Substitutions in a minibinder against a Vagococcus regulator

The target was a post-transcriptional regulator from Vagococcus carniphilus, or possibly one domain of it.

Target sequence: MTKISRTKRWLLKSVVKDWLNNLASNGYQGVTENDVWEYLCEYRWKKSSPETIALIKEDIEKMTPNEFFDYQQMKAMMTNDCQNIDDLM

Starting minibinder: MKELAEAVINILSKKGMSKEEMKKLLRKFLEKYGDIPLNRGTAVGMGPAFRLLFFAIEYEMRKRGIILEVYSPELMHKIVNAMLEELN

The two are predicted to dock like this:
């Protein structure tokens, strides 16, 4: 998992927020900034992030909704056993 | 429809869900989401079990070449009822 400093996350907050606003305007509600950061740090940039703020911004801006949702589908289907289903609804 | 339902049931079974747990999940899913159109964004906001169900259905639909941006209430009822029938 790639860790992004709190300073970089703060500087990039508007970029992630704009990406989410566009997603919501296309009818995809329910996604949070934390969902996006989890995807970036645990999957998209698993080995390393782009080297500069400018390159990170460009990578986020070219990220498609389908790339993000394909990750969400994979993650949902790879979770551990669902033995306590009443607690997971 | 039967083949799709069986495939989704298999995914849930591999996650350790019993037939009775699947029936409960399916009935509760229709109670909460059966009257509204659903998309991938809605699914991200669901609880983990509901999210697993939606994305398992989508995964199996996409494997069969059916790519939808929105799952109508009518379609979801058909799929979920087919799954309930297979579990009887």
């Amino acid at each position: 998992m790639t860790k992004i400093s709190r300073t970089k996350r703060w500087l990039l907050k508007s970029v992630v927020k704009d990406w989410l606003n566009n997603l919501a305007s296309n009818g995809y509600q329910g996604v949070t900034e934390n969902d996006v950061w989890e995807y970036l740090c645990e999957y998209r940039w698993k080995k390393s992030s782009p080297e500069t703020i400018a390159l990170i911004k460009e990578d986020i801006e070219k990220m498609t909704p389908n790339e993000f949702f394909d990750y969400q589908q994979m993650k949902a289907m790879m979770t551990n056993d669902c033995q306590n289903i009443d607690d997971l609804m | 429809m039967k083949e799709l339902a069986e495939a989704v049931i298999n995914i849930l079974s591999k996650k350790g869900m019993s037939k009775e747990e699947m029936k409960k999940l399916l009935r509760k899913f229709l109670e909460k989401y059966g009257d509204i159109p659903l998309n991938r964004g809605t699914a991200v906001g669901m609880g983990p079990a509901f999210r697993l169900l939606f994305f398992a259905i989508e995964y199996e639909m996409r494997k069969r070449g059916i790519i939808l941006e929105v799952y109508s209430p009518e379609l979801m009822h058909k799929i979920v009822n087919a799954m309930l029938e297979e579990l009887n």

All structures and outcomes below were predicted by computer, and none has been tested experimentally.

Trial 1 made G16→I, E21→R, K24→I and A56→F in the binder: a far worse design, by prediction. No reliable complex emerged. In the starting design, helix 2 had set E21 against the target's I85 and paired K24 with its D86. Isoleucine cannot form that salt bridge, and the bulk added at 16 and 56 may also have interfered. The starting design remained the reference, the best so far.

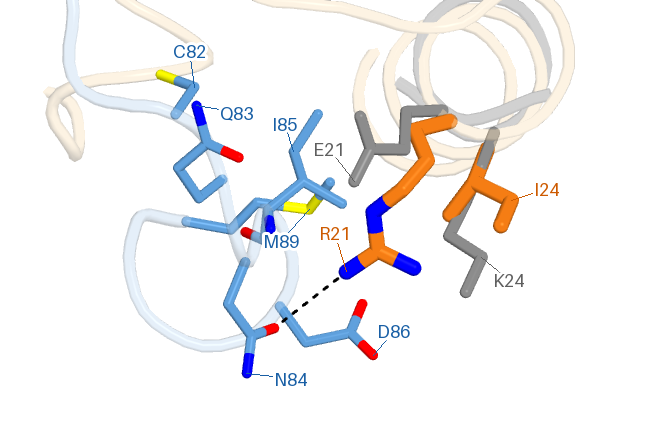
E21→R and K24→I near the target's I85 and D86, with old side chains gray, new ones orange and target residues blue. Each close-up shows one of several predicted models, with close polar atoms joined by dashes; the description keeps to bonds found in a majority of the models.

In trial 2, M17→F with E58→D seemed to enhance predicted affinity. The loop methionine had touched the target's C82 and I85, whereas phenylalanine rested on C82 alone. In helix 4, the shorter aspartate preserved the hydrogen bond to the target's Q73. A stiffer ring, a less flexible acid, or a new hydrogen bond from binder E69 to target Y28 could have helped. This design became the reference.

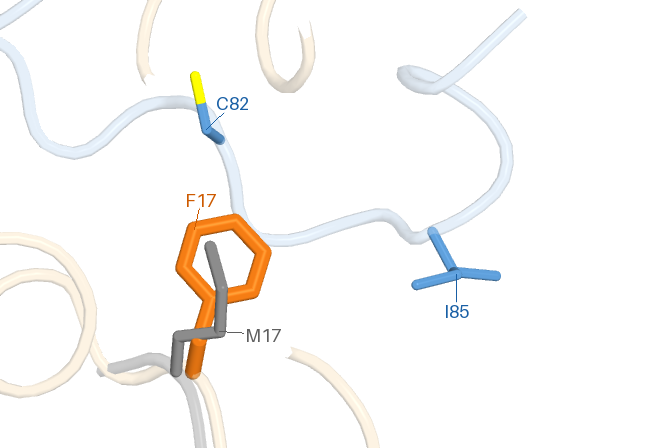
M17→F beside the target's C82 and I85.

Introducing L25→S, L52→K and F55→D in trial 3 gave a large decline in predicted binding. The binder could no longer be placed with confidence. In helix 4, L52 had lain against the target's M77, and F55 across its Q72, Q73 and A76. Burying charges there would be costly, a plausible reason for the decline.

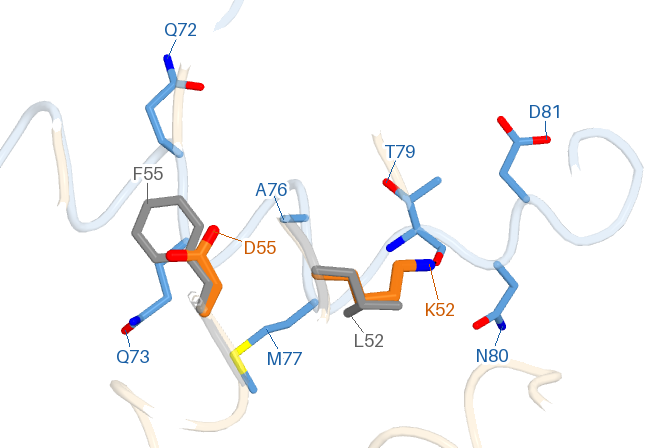
F55→D and L52→K near the target's Q72, Q73, A76 and M77.

For G47→P, R51→K and D58→A in trial 4, the prediction was, in a word, better. The loop glycine had made no lasting contact, but proline reached the target's M89 and may have stiffened the entry to helix 4. K51 settled against the target's A76, which arginine had only grazed. Alanine gave up the hydrogen bond to Q73, so that bond was evidently dispensable here. All three were carried into the new reference.

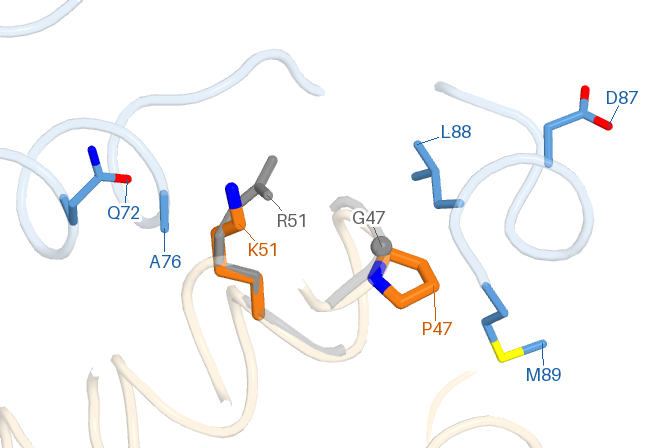
G47→P and R51→K near the target's A76 and M89.

Trial 5 made E6→L, M22→K, I36→R and K51→R: essentially no change in predicted binding. Positions 6, 22 and 36 stayed clear of the target before and after, which probably explained their tolerance. Arginine at 51 loosened the contact with the target's A76 at little apparent cost. The reference was kept.

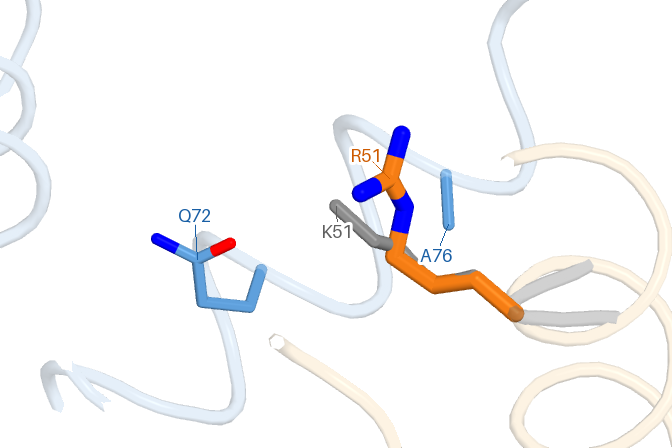
K51→R beside the target's Q72 and A76.

In trial 6, P48→Y, F50→Y and F55→K seemed to diminish predicted affinity greatly. The binding arrangement became uncertain. P48 and F50, at the start of helix 4, had met the target's L88 and M89. As in trial 3, a charge had replaced the F55 ring, making that substitution a suspect, though not a proven cause.

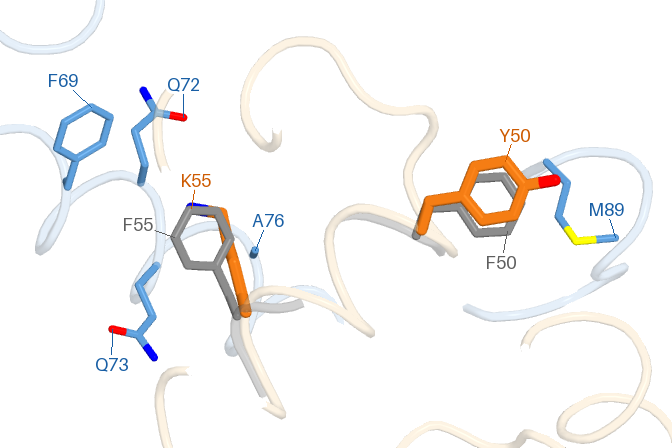
F55→K and F50→Y near the target's Q72, Q73, A76 and M89.

Introducing R40→P, V44→L and Y59→H in trial 7 brought a steep decline in predicted binding. No dependable complex was obtained. In helix 3, R40 had hydrogen-bonded to the target's Y28 and N66, while V44 had nestled among its V31, F69 and Q72. Y59 had covered its Q73 and M77. Proline cannot supply those hydrogen bonds, leucine needs more room, and histidine offers less nonpolar surface, so any might have contributed.

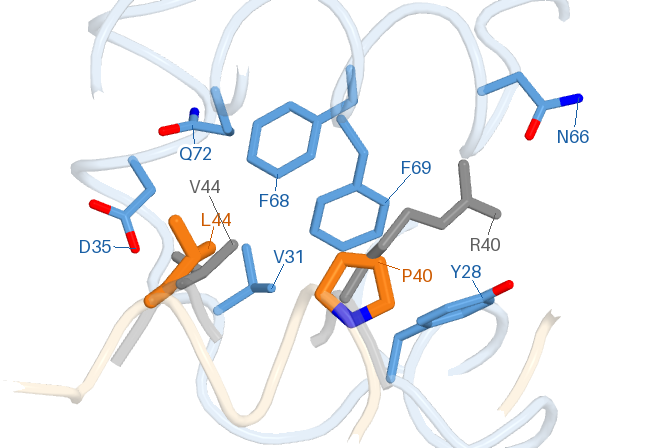
V44→L and R40→P near the target's Y28, V31, N66, F69 and Q72.

For F17→V and L52→F in trial 8, the predicted verdict was worse. The smaller valine touched the target's C82 instead of I85. Phenylalanine at 52 kept the target's M77 and also reached C82, but the binder's K15 lost its packing on M77. The larger ring may have crowded this region, or valine may have filled it poorly.

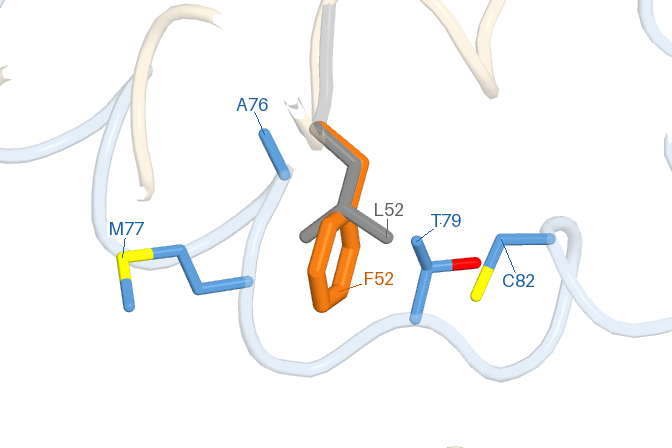
L52→F near the target's M77 and C82.

Trial 9 made K15→V, N39→Q and P48→L: a far weaker predicted binder. Its position on the target was unresolved. K15, in helix 1, had hydrogen-bonded to the backbone of the target's M77 and T79, which a valine side chain cannot do. Lengthening N39 may also have spoiled its hydrogen bond to the backbone of the target's G27.

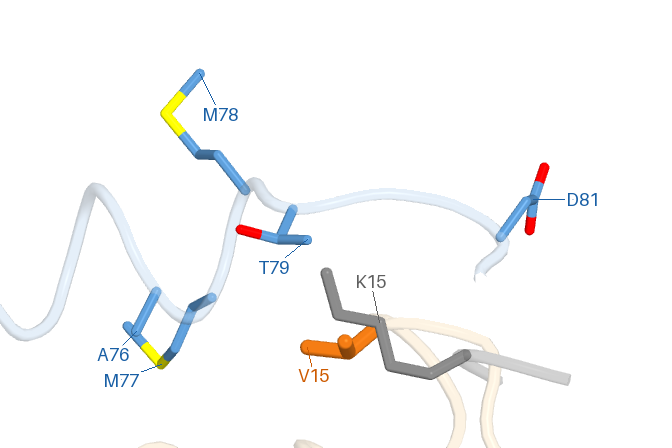
K15→V near the target's M77, M78 and T79.

In trial 10, E21→D, F50→Y, A58→D and L68→P seemed to enhance predicted affinity. D21 and Y50 retained the contacts with the target's I85 and M89, D58 restored the hydrogen bond to its Q73, and P68 lay outside the interface. The binder's K15 gained a salt bridge to the target's D81 and backbone hydrogen bonds with M78 and C82, which may have mattered, although no single substitution could be credited. The tolerance of Y50 also shifted suspicion in trial 6 toward positions 48 and 55. This design became the reference.

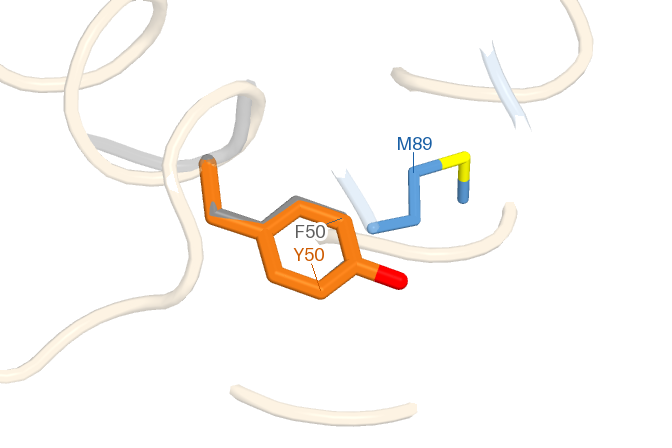
F50→Y beside the target's M89.

Introducing K15→I, D21→L, F55→S and Y59→V in trial 11 produced a large decline in predicted binding. Isoleucine lost the lysine's polar network and merely brushed the target's M77 and C82, while L21 still met I85. S55 no longer covered the target's Q72 and A76, and V59 relinquished Q73. Losing both a polar anchor and aromatic coverage probably accounted for the result.

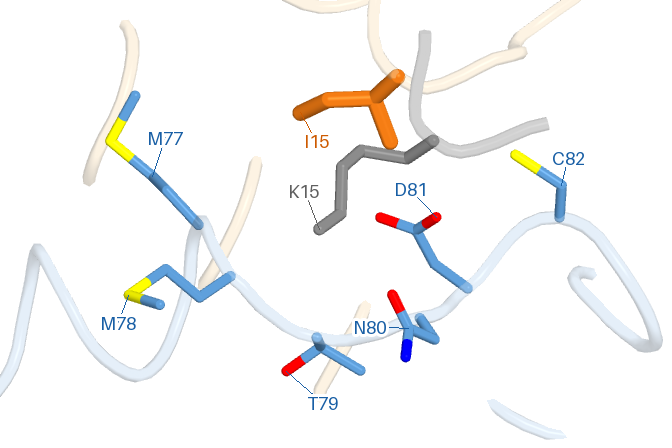
K15→I near the target's M77, M78, T79, D81 and C82.

For R40→E and V44→L in trial 12, the prediction was much worse. Glutamate lay against the target's Y28 and F69, but it removed the salt bridge to D70 and put a like charge nearby. Leucine traded the target's F69 for F68, and the binder's K51 lost a hydrogen bond to Q72, suggesting that the helices had been nudged out of position.

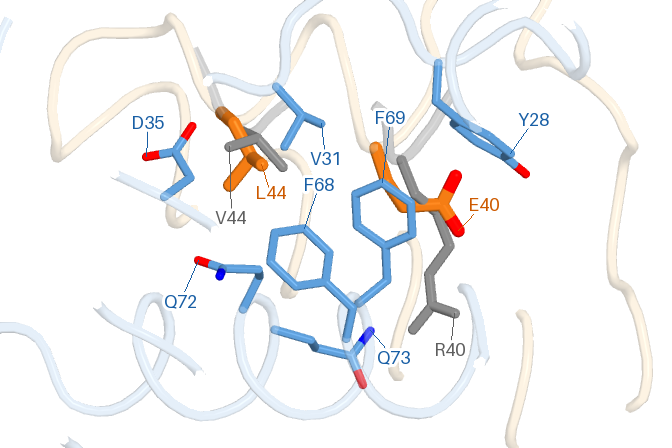
V44→L and R40→E near the target's Y28, V31, F68, F69 and Q72.

Trial 13 made F17→L, K24→A and D58→T: a worse binder, as modelled. Leucine kept the contacts with the target's C82 and I85, and threonine kept the hydrogen bond to Q73. Alanine, however, abandoned the salt bridge to the target's D86, and the bridges from binder K15 and R40 disappeared too. Weaker charge pairing was one possible explanation.

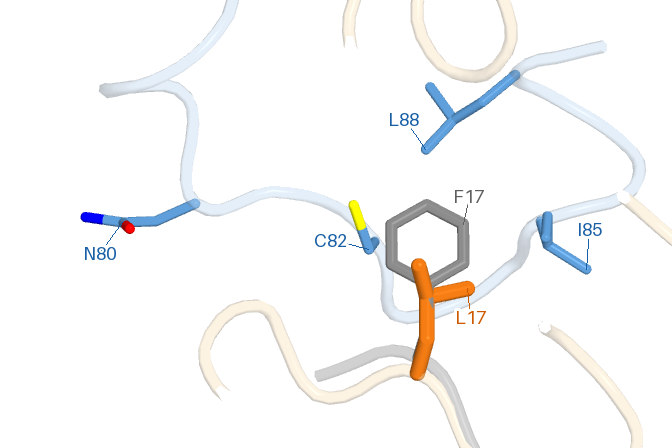
F17→L beside the target's C82 and I85.

In trial 14, K15→Y with V44→N seemed to diminish predicted affinity sharply. Tyrosine held on to the target's M77 but lost the rest of the lysine's network, including the salt bridge to D81. Asparagine hydrogen-bonded to the target's D35 while leaving V31 and F69. The new polar contact apparently could not offset these losses.

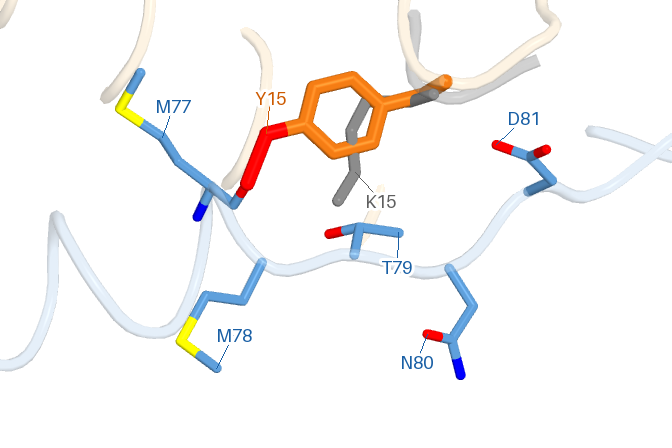
K15→Y near the target's M77, M78, T79 and D81.

Introducing A49→L, K51→R and L52→Y in trial 15 led to a large decline in predicted binding. Leucine at 49 reached the target's Q83 and I85 but lost alanine's backbone hydrogen bond with L88. R51 dropped the hydrogen bond to the target's Q72, Y52 lost contact with N80, and the binder's K15 parted from D81. Since K51→R had been tolerated in trial 5, crowding at 49 or 52 was the likelier cause.

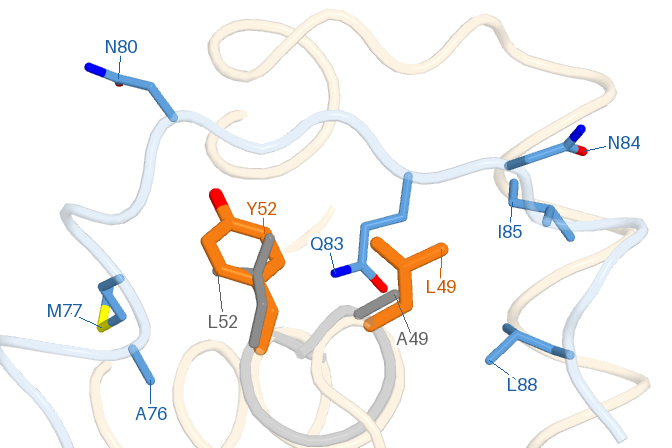
A49→L and L52→Y near the target's M77, N80, Q83, I85 and L88.

For R40→P and V44→L in trial 16, the predicted verdict was far worse. Proline touched the target's Y28 and F69 but could not pair with D70. Leucine added the target's F68 to valine's contacts, yet the binder's K51 again lost its bond to Q72. Every design containing V44→L had fared badly, but each also lacked R40, so the two effects could not be separated.

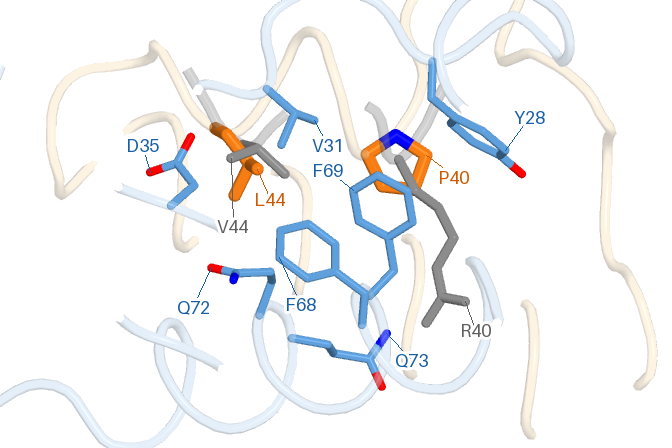
V44→L and R40→P near the target's Y28, V31, F68, F69 and Q72.

Trial 17 made N39→A and P48→R: a decline in predicted binding. Alanine lost the hydrogen bond to the target's G27 and most of the contact with Y28. Arginine bonded to the backbone of the target's A76 and T79 and paired with D81, while the binder's K15 lost its own bridge to D81. The arginine may therefore have competed with an existing anchor, so that its new contacts brought no net gain.

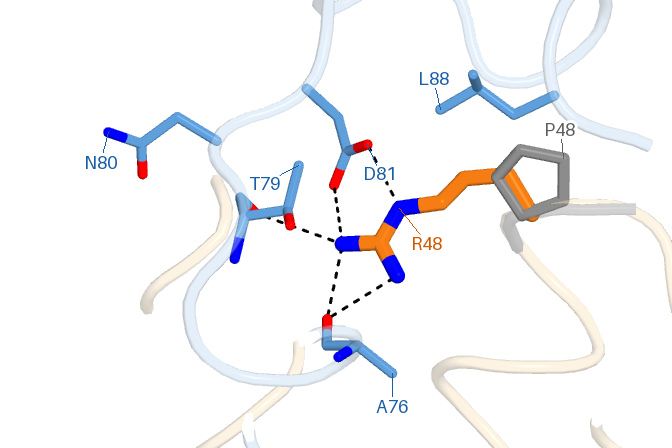
P48→R near the target's A76, T79, D81 and L88.

In trial 18, F17→E with F55→L seemed to diminish predicted affinity greatly. Glutamate withdrew from the target's C82 and scarcely met I85, as might be expected of a charge beside a nonpolar patch. Leucine retained Q73 but left the target's Q72 and A76 uncovered, and the K15 network again thinned.

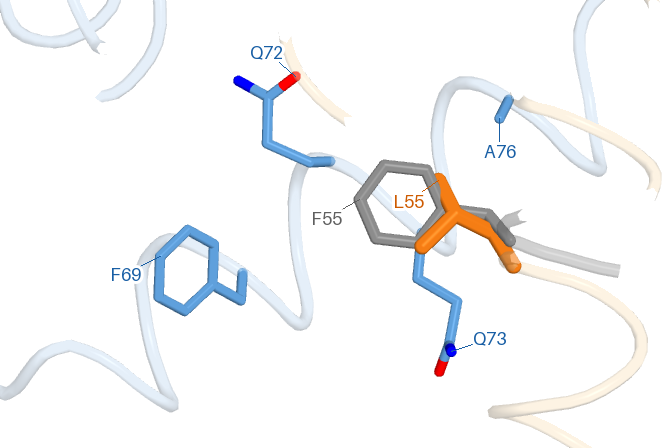
F55→L near the target's Q72, Q73 and A76.

The best design overall was that of trial 10, predicted to bind far better than the start and with a confidently modelled interface. It carried M17→F, E21→D, G47→P, F50→Y, R51→K, E58→D and L68→P.

Final minibinder: MKELAEAVINILSKKGFSKEDMKKLLRKFLEKYGDIPLNRGTAVGMPPAYKLLFFAIDYEMRKRGIIPEVYSPELMHKIVNAMLEELN

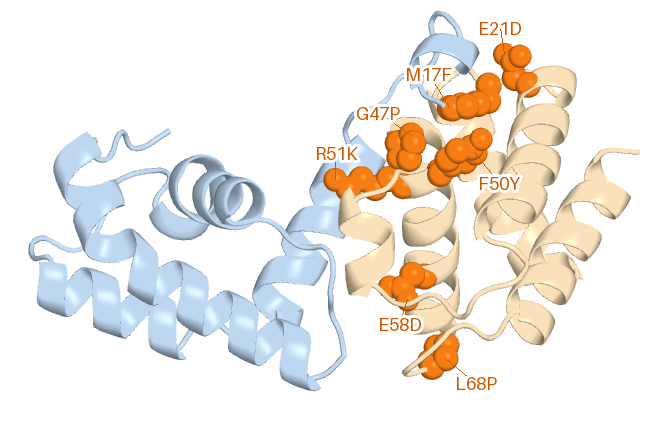
The final complex, with the target pale blue, the binder pale orange and side chains that differ from the start shown as orange spheres.

Because substitutions always came in groups, the preferences at single positions remain inferences. The predictions favored lysine at binder position 15, bonding to the target's backbone from M77 to T79 and pairing with D81. They also favored K24 and R40 opposite the target's acidic D86 and D70, and N39 against its G27 backbone. Nonpolar packing came from F17 on the target's C82 and I85, a compact V44 among its V31, F69 and Q72, and L52 on M77. The rings of F55 and Y59 covered the target helix from Q72 to M77, while P47, P48, A49 and an aromatic residue at 50 held its terminal L88 and M89. Positions 51 and 58 were more forgiving, as were those away from the interface in trial 5. The predictions disfavored replacing K15 or R40, putting charges at 17, 52 or 55, shrinking F55, and adding bulk at 44, 48, 49 or 52.